Target, a GST N-terminal domain-containing protein from Methanomicrobiales: MIPIVYTLDVCPNCERLKTALTEAGIEFEERDMQTRDSLVDLRCRACFAQEAPVLMTEKNVYESREIFTPDGCVYPGILAALRP

Starting antibody Fv: VH: EVQLVESGAEVKKPGASVKVSCKASGYTFTDGIMHWVRQAPGQRLEWMGWIILRNGQTKYSQKFQDRVTITRDTSASTAYMELSSLRSEDTAIYYCARFGFYPDDEDEDDPFEFDFYWGQGTLVTVSS VL: QSALTQPASVSGSPGQSITISCTGTSSDVGDLEFVSWFQQHPGKAPKLMLYDNSYRASGVSSRFSGSKSGNTASLTISGLQAEDEADYYCSSFDYNKKYVFGGGTKLTVL

The predicted pose of the binder on its target:
Amino acid sequence: MIPIVYTLDVCPNCERLKTALTEAGIEFEERDMQTRDSLVDLRCRACFAQEAPVLMTEKNVYESREIFTPDGCVYPGILAALRP
Amino acid sequence: EVQLVESGAEVKKPGASVKVSCKASGYTFTDGIMHWVRQAPGQRLEWMGWIILRNGQTKYSQKFQDRVTITRDTSASTAYMELSSLRSEDTAIYYCARFGFYPDDEDEDDPFEFDFYWGQGTLVTVSS
Amino acid sequence: QSALTQPASVSGSPGQSITISCTGTSSDVGDLEFVSWFQQHPGKAPKLMLYDNSYRASGVSSRFSGSKSGNTASLTISGLQAEDEADYYCSSFDYNKKYVFGGGTKLTVL
């Protein structure tokens, strides 16, 4: 399963995450967070976040507060968890 | 129609283990979270743990983490909770409860809803 | 001590309104995410009444409503009826994705 980045319209942090993944050479799929299918996927993984981005992997779902440092940088541990 | 049918009541001695099954029907088994919740006679609901049905990931209550194992068998549409090293205070009704996202087939303003379907409960009695 | 605090009991007369509170008392539960409310009659499995703070589960009367402000969620039952006499539990996920039930509130309809 490739990572899924759930996004909203007008989302600077979504762009930061997508840029970080692209620069790390990590393939991902982008989905609109507000669609019914996205909400089903997220809620069924115990994710009730209303803020984007949300990052879903086979093992984990990371909410924005788990993705970014207070300074708005992607935690290196997130990128390390996604590398094969 | 969503249904959760649990295995029958059990009587156990202290120190034994019990494994309760919960068979789901009525829609896709791999959607949602299966919780296990117990209730001793006259007492409050007590969460034991959950399993994400899609991938088998679990979380356990700190109280039970050393004695509880939650698993699922997707081919049988069944979840299991095993509690080991039973004590008399483990006498309770054990519920499976499925938290999931279900189509609300007639509501165009809110085309989906969450629900929390509960099994009928399994009485486990631990007699000394 | 539960991380979600409910009053032990509340009472009201038929036709009145009552409110049951549910307050997060631990940093692990924060501002309460996805609060659900369950009704349980004696000898029965619990039934979902409200989810995501204020949405009613299918088939639940509009007499049941919910709200949340900060770390306190509320269940309000208007037009009390005898069948509303039951135990009521709030629940939420904590920041570690563990599930938490409140201690329960016994509603008596006098």
């Amino acid at each position: 399963m490739i990572p899924i980045v759930y996004t909203l319209d007008v989302c600077p942090n979504c762009e930061r995450l997508k840029t970080a993944l692209t620069e790390a050479g990590i393939e991902f799929e982008e989905r609109d967070m507000q669609t019914r299918d996205s909400l089903v996927d997220l809620r069924c993984r115990a994710c009730f976040a209303q803020e984007a981005p949300v990052l879903m992997t086979e093992k984990n779902v990371y909410e924005s507060r788990e993705i970014f440092t207070p300074d708005g940088c992607v935690y290196p541990g997130i990128l390390a968890a996604l590398r094969p | 129609e969503v249904q959760l049918v649990e295995s029958g009541a059990e009587v156990k001695k202290p120190g034994a283990s019990v494994k309760v099954s919960c068979k789901a029907s009525g829609y896709t088994f791999t959607d949602g979270i299966m919780h296990w919740v117990r209730q001793a006679p006259g007492q409050r609901l007590e969460w034991m743990g959950w399993i994400i049905l899609r991938n088998g990931q679990t979380k356990y209550s700190q109280k039970f983490q050393d004695r509880v194992t939650i698993t699922r068998d997707t081919s049988a549409s069944t979840a299991y909770m095993e509690l080991s090293s039973l004590r008399s205070e483990d006498t309770a009704i054990y519920y499976c409860a499925r938290f999931g996202f279900y189509p609300d087939d007639e509501d165009e303003d809110d085309p989906f809803e969450f629900d929390f379907y509960w099994g009928q409960g399994t009485l486990v009695t631990v007699s000394s | 001590q539960s991380a979600l605090t409910q009053p032990a009991s509340v009472s009201g007369s038929p036709g009145q309104s009552i409110t049951i509170s549910c307050t997060g008392t631990s940093s692990d539960v924060g501002d309460l995410e996805f609060v659900s409310w369950f009704q349980q009659h004696p000898g029965k499995a619990p039934k979902l009444m409200l989810y995501d703070n204020s949405y009613r589960a299918s088939g639940v009367s509009s007499r049941f409503s919910g709200s949340k402000s900060g770390n306190t969620a509320s269940l309000t039952i208007s037009g009390l009826q005898a069948e509303d006499e039951a135990d009521y539990y709030c629940s939420s996920f904590d920041y570690n994705k563990k599930y938490v039930f409140g201690g329960g509130t016994k509603l008596t309809v006098l």

The site combined helical residues (R36, L39, V40, R43, C44, R45, R65, E66) with loop residues (A46, C47, F48, Q50, E58 to V61, E63). Binder residues are marked HC or LC for heavy or light chain and numbered sequentially along each; unmarked residues are the target's. All structures and outcomes were computed from models of the complex, and none was measured.

The first swap, HC F114A, shortened a CDR-H3 residue that had no consistent target contact. The variant's predicted affinity came out behind the starting design's. No reliable pose emerged, so the contacts could not explain the loss.

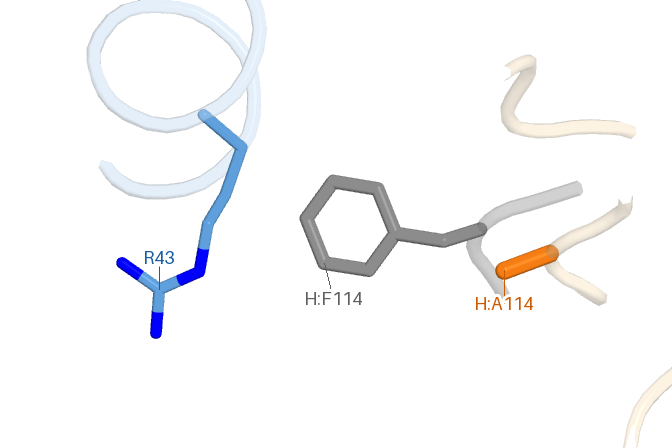
HC F114A near R43, overlaid on the earlier pose, with the old side chain gray, the new one orange and target residues blue. In every panel, a dashed line is a polar contact in that particular model; the text follows the consensus of the predictions, so the two can differ.

HC I33A trimmed a CDR-H1 side chain that lay against C44 and A46. Modelled binding seemed weaker than for the starting design. The placement was again uncertain, but alanine was probably too small to cover this nonpolar patch.

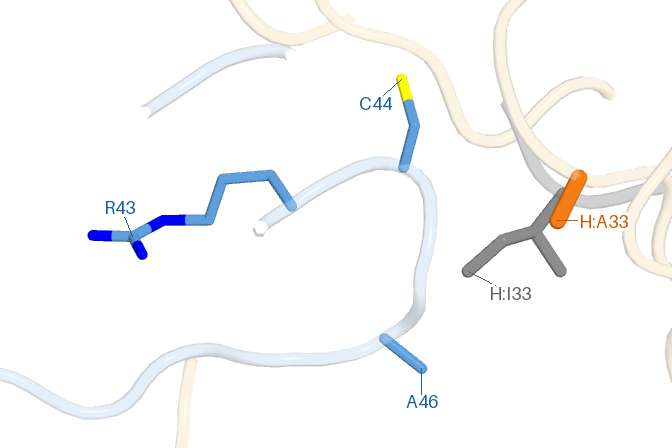
HC I33A overlaid on the earlier pose, with R43, C44 and A46.

HC I33R put a long, charged residue at the same contact with C44 and A46. It shifted predicted binding unfavorably, and the model settled on no convincing pose. A positive charge may have been unwelcome on a nonpolar patch beside R43 and R45.

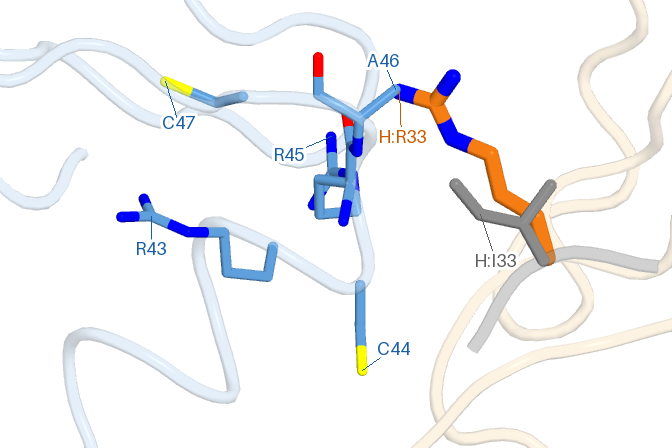
HC I33R overlaid on the earlier pose, with R43 through C47.

LC K97Y replaced a CDR-L3 lysine that hydrogen-bonded to the A46 backbone and formed a salt bridge with E63. Predicted affinity fell behind the starting design's. No dependable complex was available to inspect, though losing the positive charge near E63 was a plausible cause.

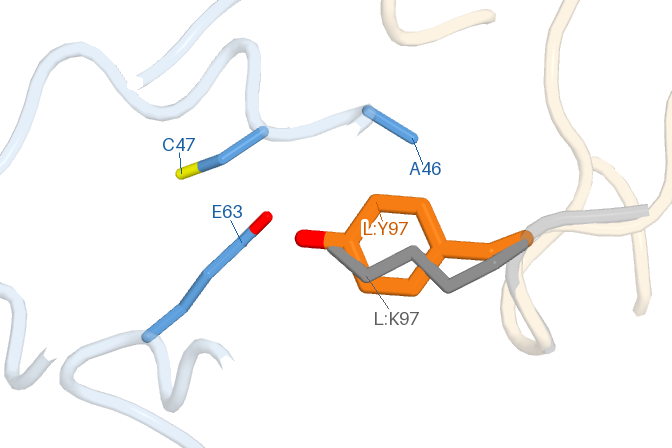
LC K97Y overlaid on the earlier pose, with A46, C47 and E63.

LC K97R exchanged that lysine, the partner of A46 and E63, for arginine. Computed binding looked far stronger, and this became the working design. The arginine rested on A46, hydrogen-bonded to the V61 backbone and paired with both E63 and E66, while the LC Y95 backbone gained a bond to R65. The guanidinium group probably helped by keeping the charge while reaching more partners.

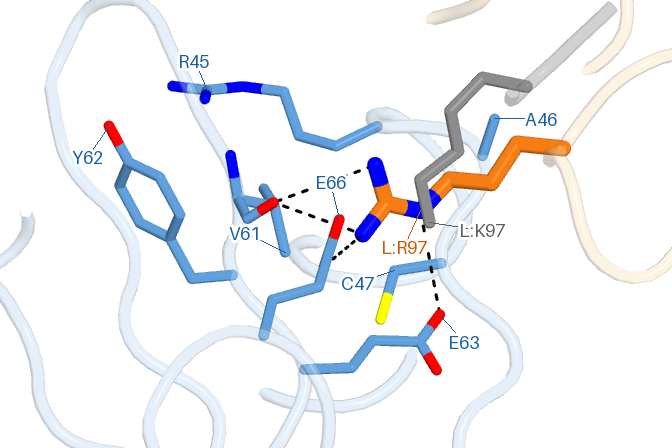
LC K97R with R45, A46, C47, V61, Y62, E63 and E66.

HC I52L moved the branch point of a CDR-H2 side chain that leaned on R45. In the working design, it shifted predicted binding sharply for the worse. Leucine still touched R45 and LC E33 picked up F48, but HC I33 lost C44. Isoleucine's shape may have supported the neighboring packing.

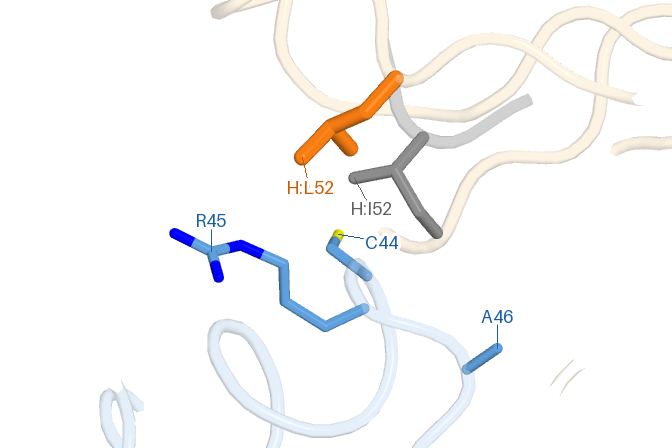
HC I52L with C44, R45 and A46.

HC F114W enlarged a ring that, in the working design, now lay against L39, V40 and R43. Predicted affinity came out ahead, and the swap was carried forward. Tryptophan kept those contacts and added C44, so the gain likely came from covering more of the helix.

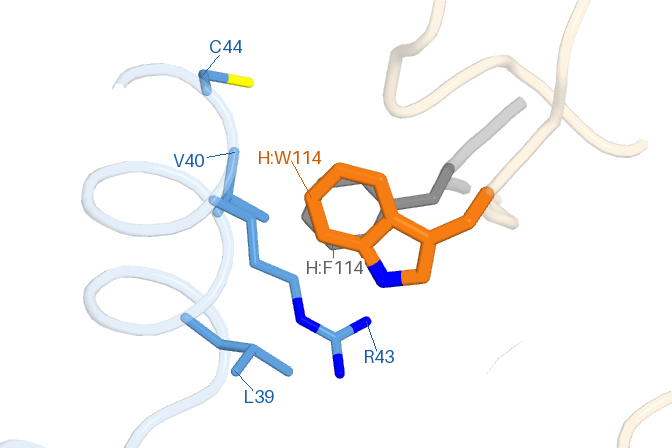
HC F114W with L39, V40, R43 and C44.

HC F101T removed a CDR-H3 ring that covered R36 and V40. Modelled binding appeared much weaker than for the working design. Threonine only grazed V40. Although HC F112 gained L39, the salt bridges from HC D110 to R36 and LC R97 to E63 disappeared, as did the LC F34 contact with Q50. A large nonpolar group here seemed to steady the wider interface.

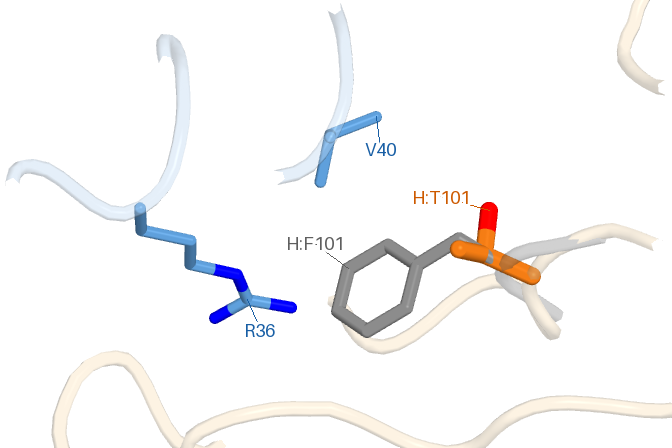
HC F101T with R36 and V40.

HC F99I took another CDR-H3 ring, which sat against F48, to a branched aliphatic residue. Predicted binding shifted unfavorably. Isoleucine held no lasting contact and its neighbors rearranged, with HC W114 trading V40 for F48 and HC F101 trading R36 for R43. Hydrophobicity alone apparently could not replace the ring's reach and flat face.

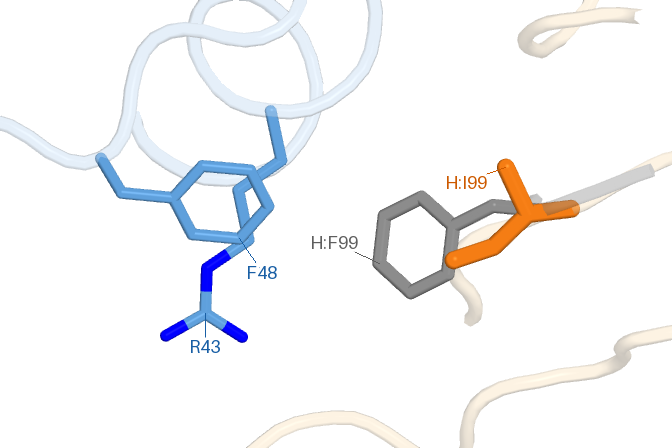
HC F99I with R43 and F48.

HC N55E introduced an acid where a CDR-H2 asparagine hydrogen-bonded to the E58 backbone. Expected affinity trailed the working design's. Glutamate formed a salt bridge with R45 but gave up the E58 bond, and LC R97 left E63 and E66 for the R45 and A46 backbones. The new ion pair evidently did not repay these changes.

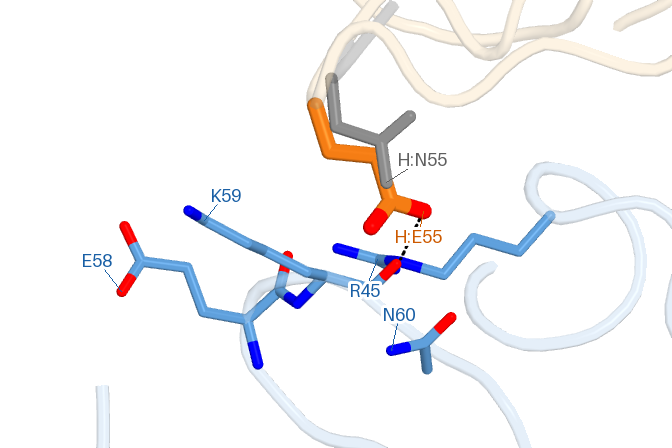
HC N55E with R45, E58, K59 and N60.

LC Y95G removed the side chain of a CDR-L3 residue that both packed against R65 and bonded to it through the backbone. Predicted binding strength seemed level with the working design, which was kept. The backbone bond survived, suggesting that the ring added little. LC R97 also lost both salt bridges, so these may have been dispensable too.

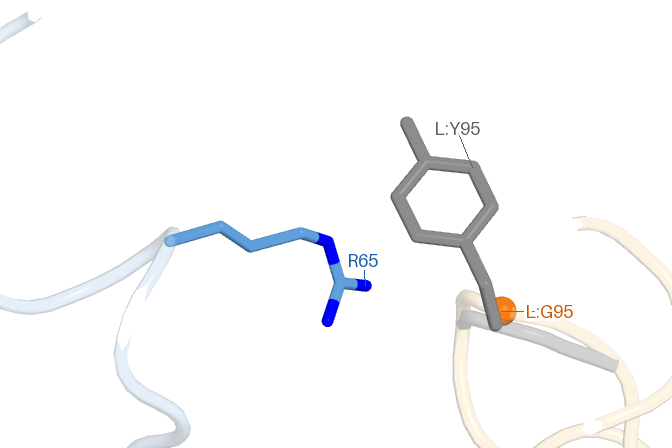
LC Y95G with R65.

LC D52Q neutralized and lengthened a CDR-L2 aspartate that formed a salt bridge with R43. Modelled binding took a large unfavorable turn. The antibody adopted a different pose, with the glutamine against C73 and bonded to the V74 backbone. The aspartate's pairing with R43 had probably helped fix the orientation.

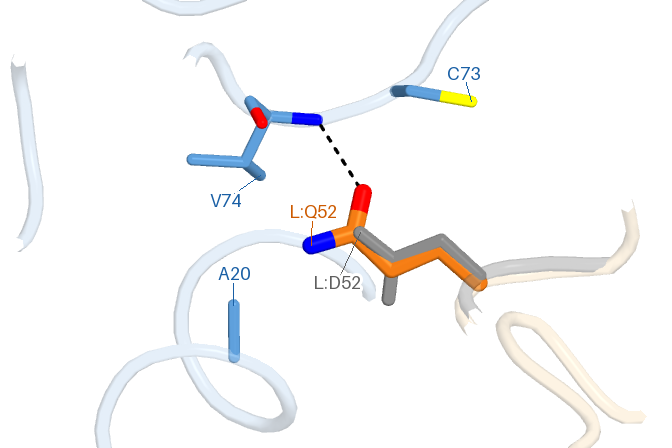
LC D52Q with A20, C73 and V74, the old binder overlaid on the new pose.

HC W114Q put a polar amide in place of the ring spanning L39, V40, R43 and C44. Predicted affinity came out ahead, making this the working design. Glutamine hydrogen-bonded to R43, HC F99 and HC F101 both gained contact with R43, and HC F101 also reached L39, although LC R97 lost C47 and E66. The slimmer residue may have let those rings close in while still engaging the helix itself, which alanine was presumably too short to do.

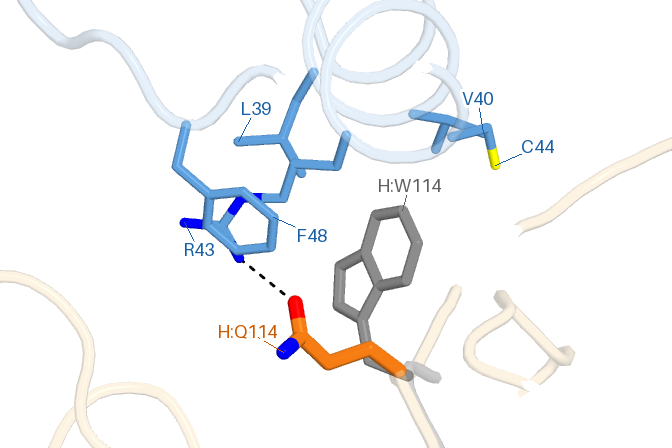
HC W114Q with L39, V40, R43, C44 and F48.

LC D52E lengthened the acid paired with R43 by one methylene. Computed binding seemed far weaker than for the working design. The salt bridge remained, but HC F99 lost R43 and HC F101 lost L39 and V40, while HC P103 and HC F112 moved onto the helix. Taken with the glutamine result, this suggested that aspartate's short length mattered to the surrounding fit.

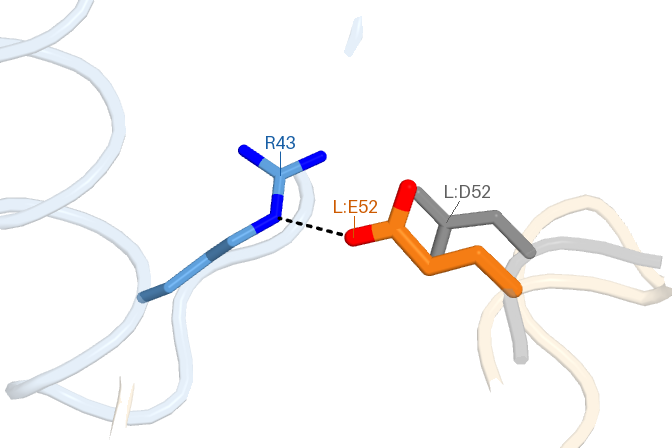
LC D52E with R43.

LC F34Q made a polar residue of a CDR-L1 ring that touched R43, F48 and Q50. It shifted predicted binding strongly downward. Glutamine retained only F48, HC F99 lost R43, and HC F101 slipped off L39 and V40, though LC R97 regained E66. The ring had probably braced the aromatic cluster around R43 and F48.

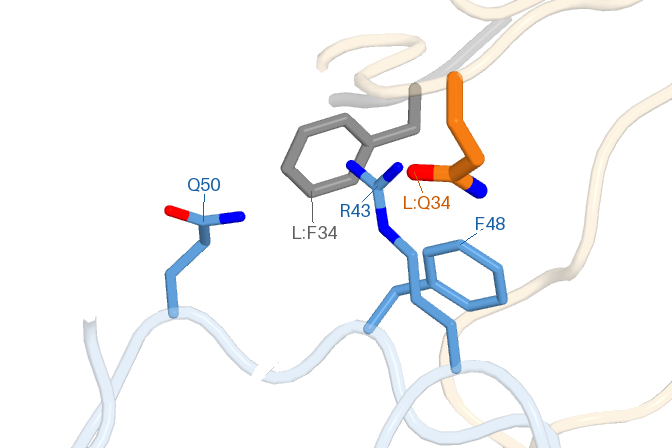
LC F34Q with R43, F48 and Q50.

HC Q57N shortened a CDR-H2 amide that only brushed K59 and N60. Predicted affinity came out about even, and the working design stood. Asparagine bonded to the K59 backbone, and the HC N55 backbone also bonded to K59. LC R97 regained E66 but came close to the like-charged R65, so gains and costs may have cancelled.

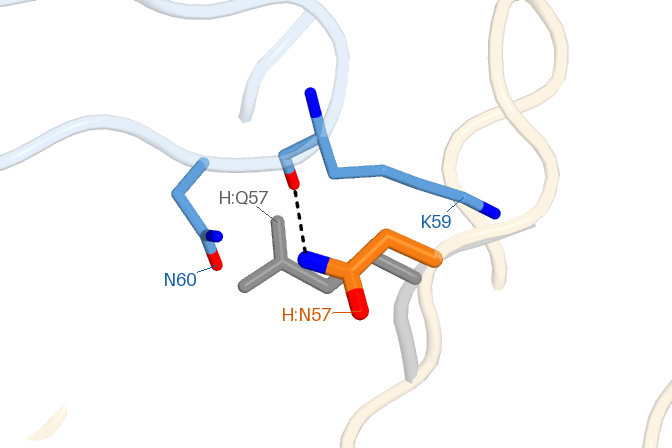
HC Q57N with K59 and N60.

HC I33P placed proline at the CDR-H1 contact with C44 and A46. Modelled binding looked much weaker than for the working design. Proline kept only A46, and although HC F112 gained R43, HC F99 lost it and HC F101 lost L39. Like alanine and arginine, proline seemed unable to match isoleucine's nonpolar fit, and it may also have constrained the loop.

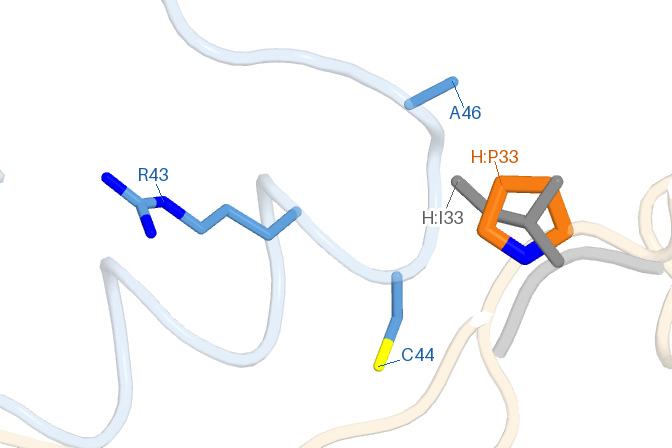
HC I33P with R43, C44 and A46.

HC Q57F set an aromatic ring at the glancing contact with K59 and N60. Predicted binding shifted unfavorably. The ring made no closer contact, and the only addition was a bond from the HC P111 backbone to R36. The contacts did not explain the decline.

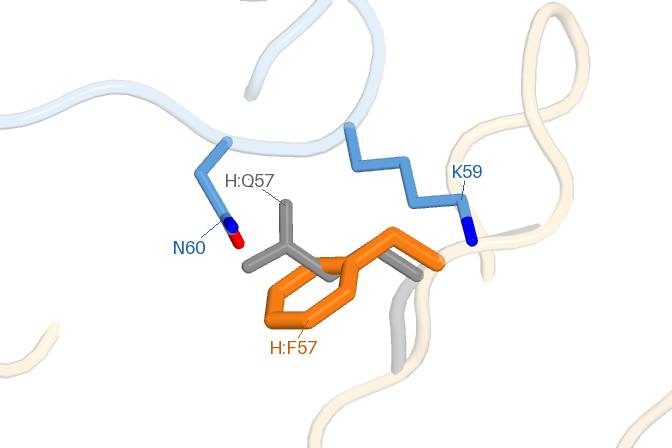
HC Q57F with K59 and N60.

The best design carried LC K97R and HC F114Q, the latter reached by way of tryptophan. It had a confidently modelled interface and was predicted to bind far better than the start.

Final sequence: VH: EVQLVESGAEVKKPGASVKVSCKASGYTFTDGIMHWVRQAPGQRLEWMGWIILRNGQTKYSQKFQDRVTITRDTSASTAYMELSSLRSEDTAIYYCARFGFYPDDEDEDDPFEQDFYWGQGTLVTVSS VL: QSALTQPASVSGSPGQSITISCTGTSSDVGDLEFVSWFQQHPGKAPKLMLYDNSYRASGVSSRFSGSKSGNTASLTISGLQAEDEADYYCSSFDYNRKYVFGGGTKLTVL

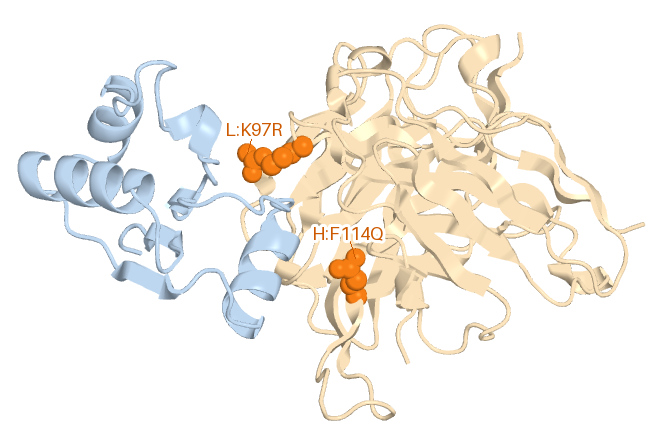
The final complex, with the target pale blue, the binder pale orange and side chains that differ from the start as orange spheres.

Overall, the predictions favored a binder that enclosed R43 and F48. Aromatic rings at HC 99, HC 101 and LC 34 covered these residues and the adjoining helix, while a short acid at LC 52 and glutamine at HC 114 gave R43 polar partners. Isoleucines suited HC 33, over C44 and A46, and HC 52, against R45. A neutral amide at HC 55 suited the E58 backbone. Arginine was preferred at LC 97, where the A46 contact and V61 backbone bond remained in the final model while the salt bridges came and went. LC 95 tolerated glycine, and HC 57 accepted either amide.

The models argued against replacing the three core rings with smaller residues, lengthening or neutralizing LC D52, reshaping either isoleucine, putting alanine at HC 114, or placing an aromatic at LC 97 or HC 57. They also discouraged adding or preserving a salt bridge at the expense of the surrounding contacts.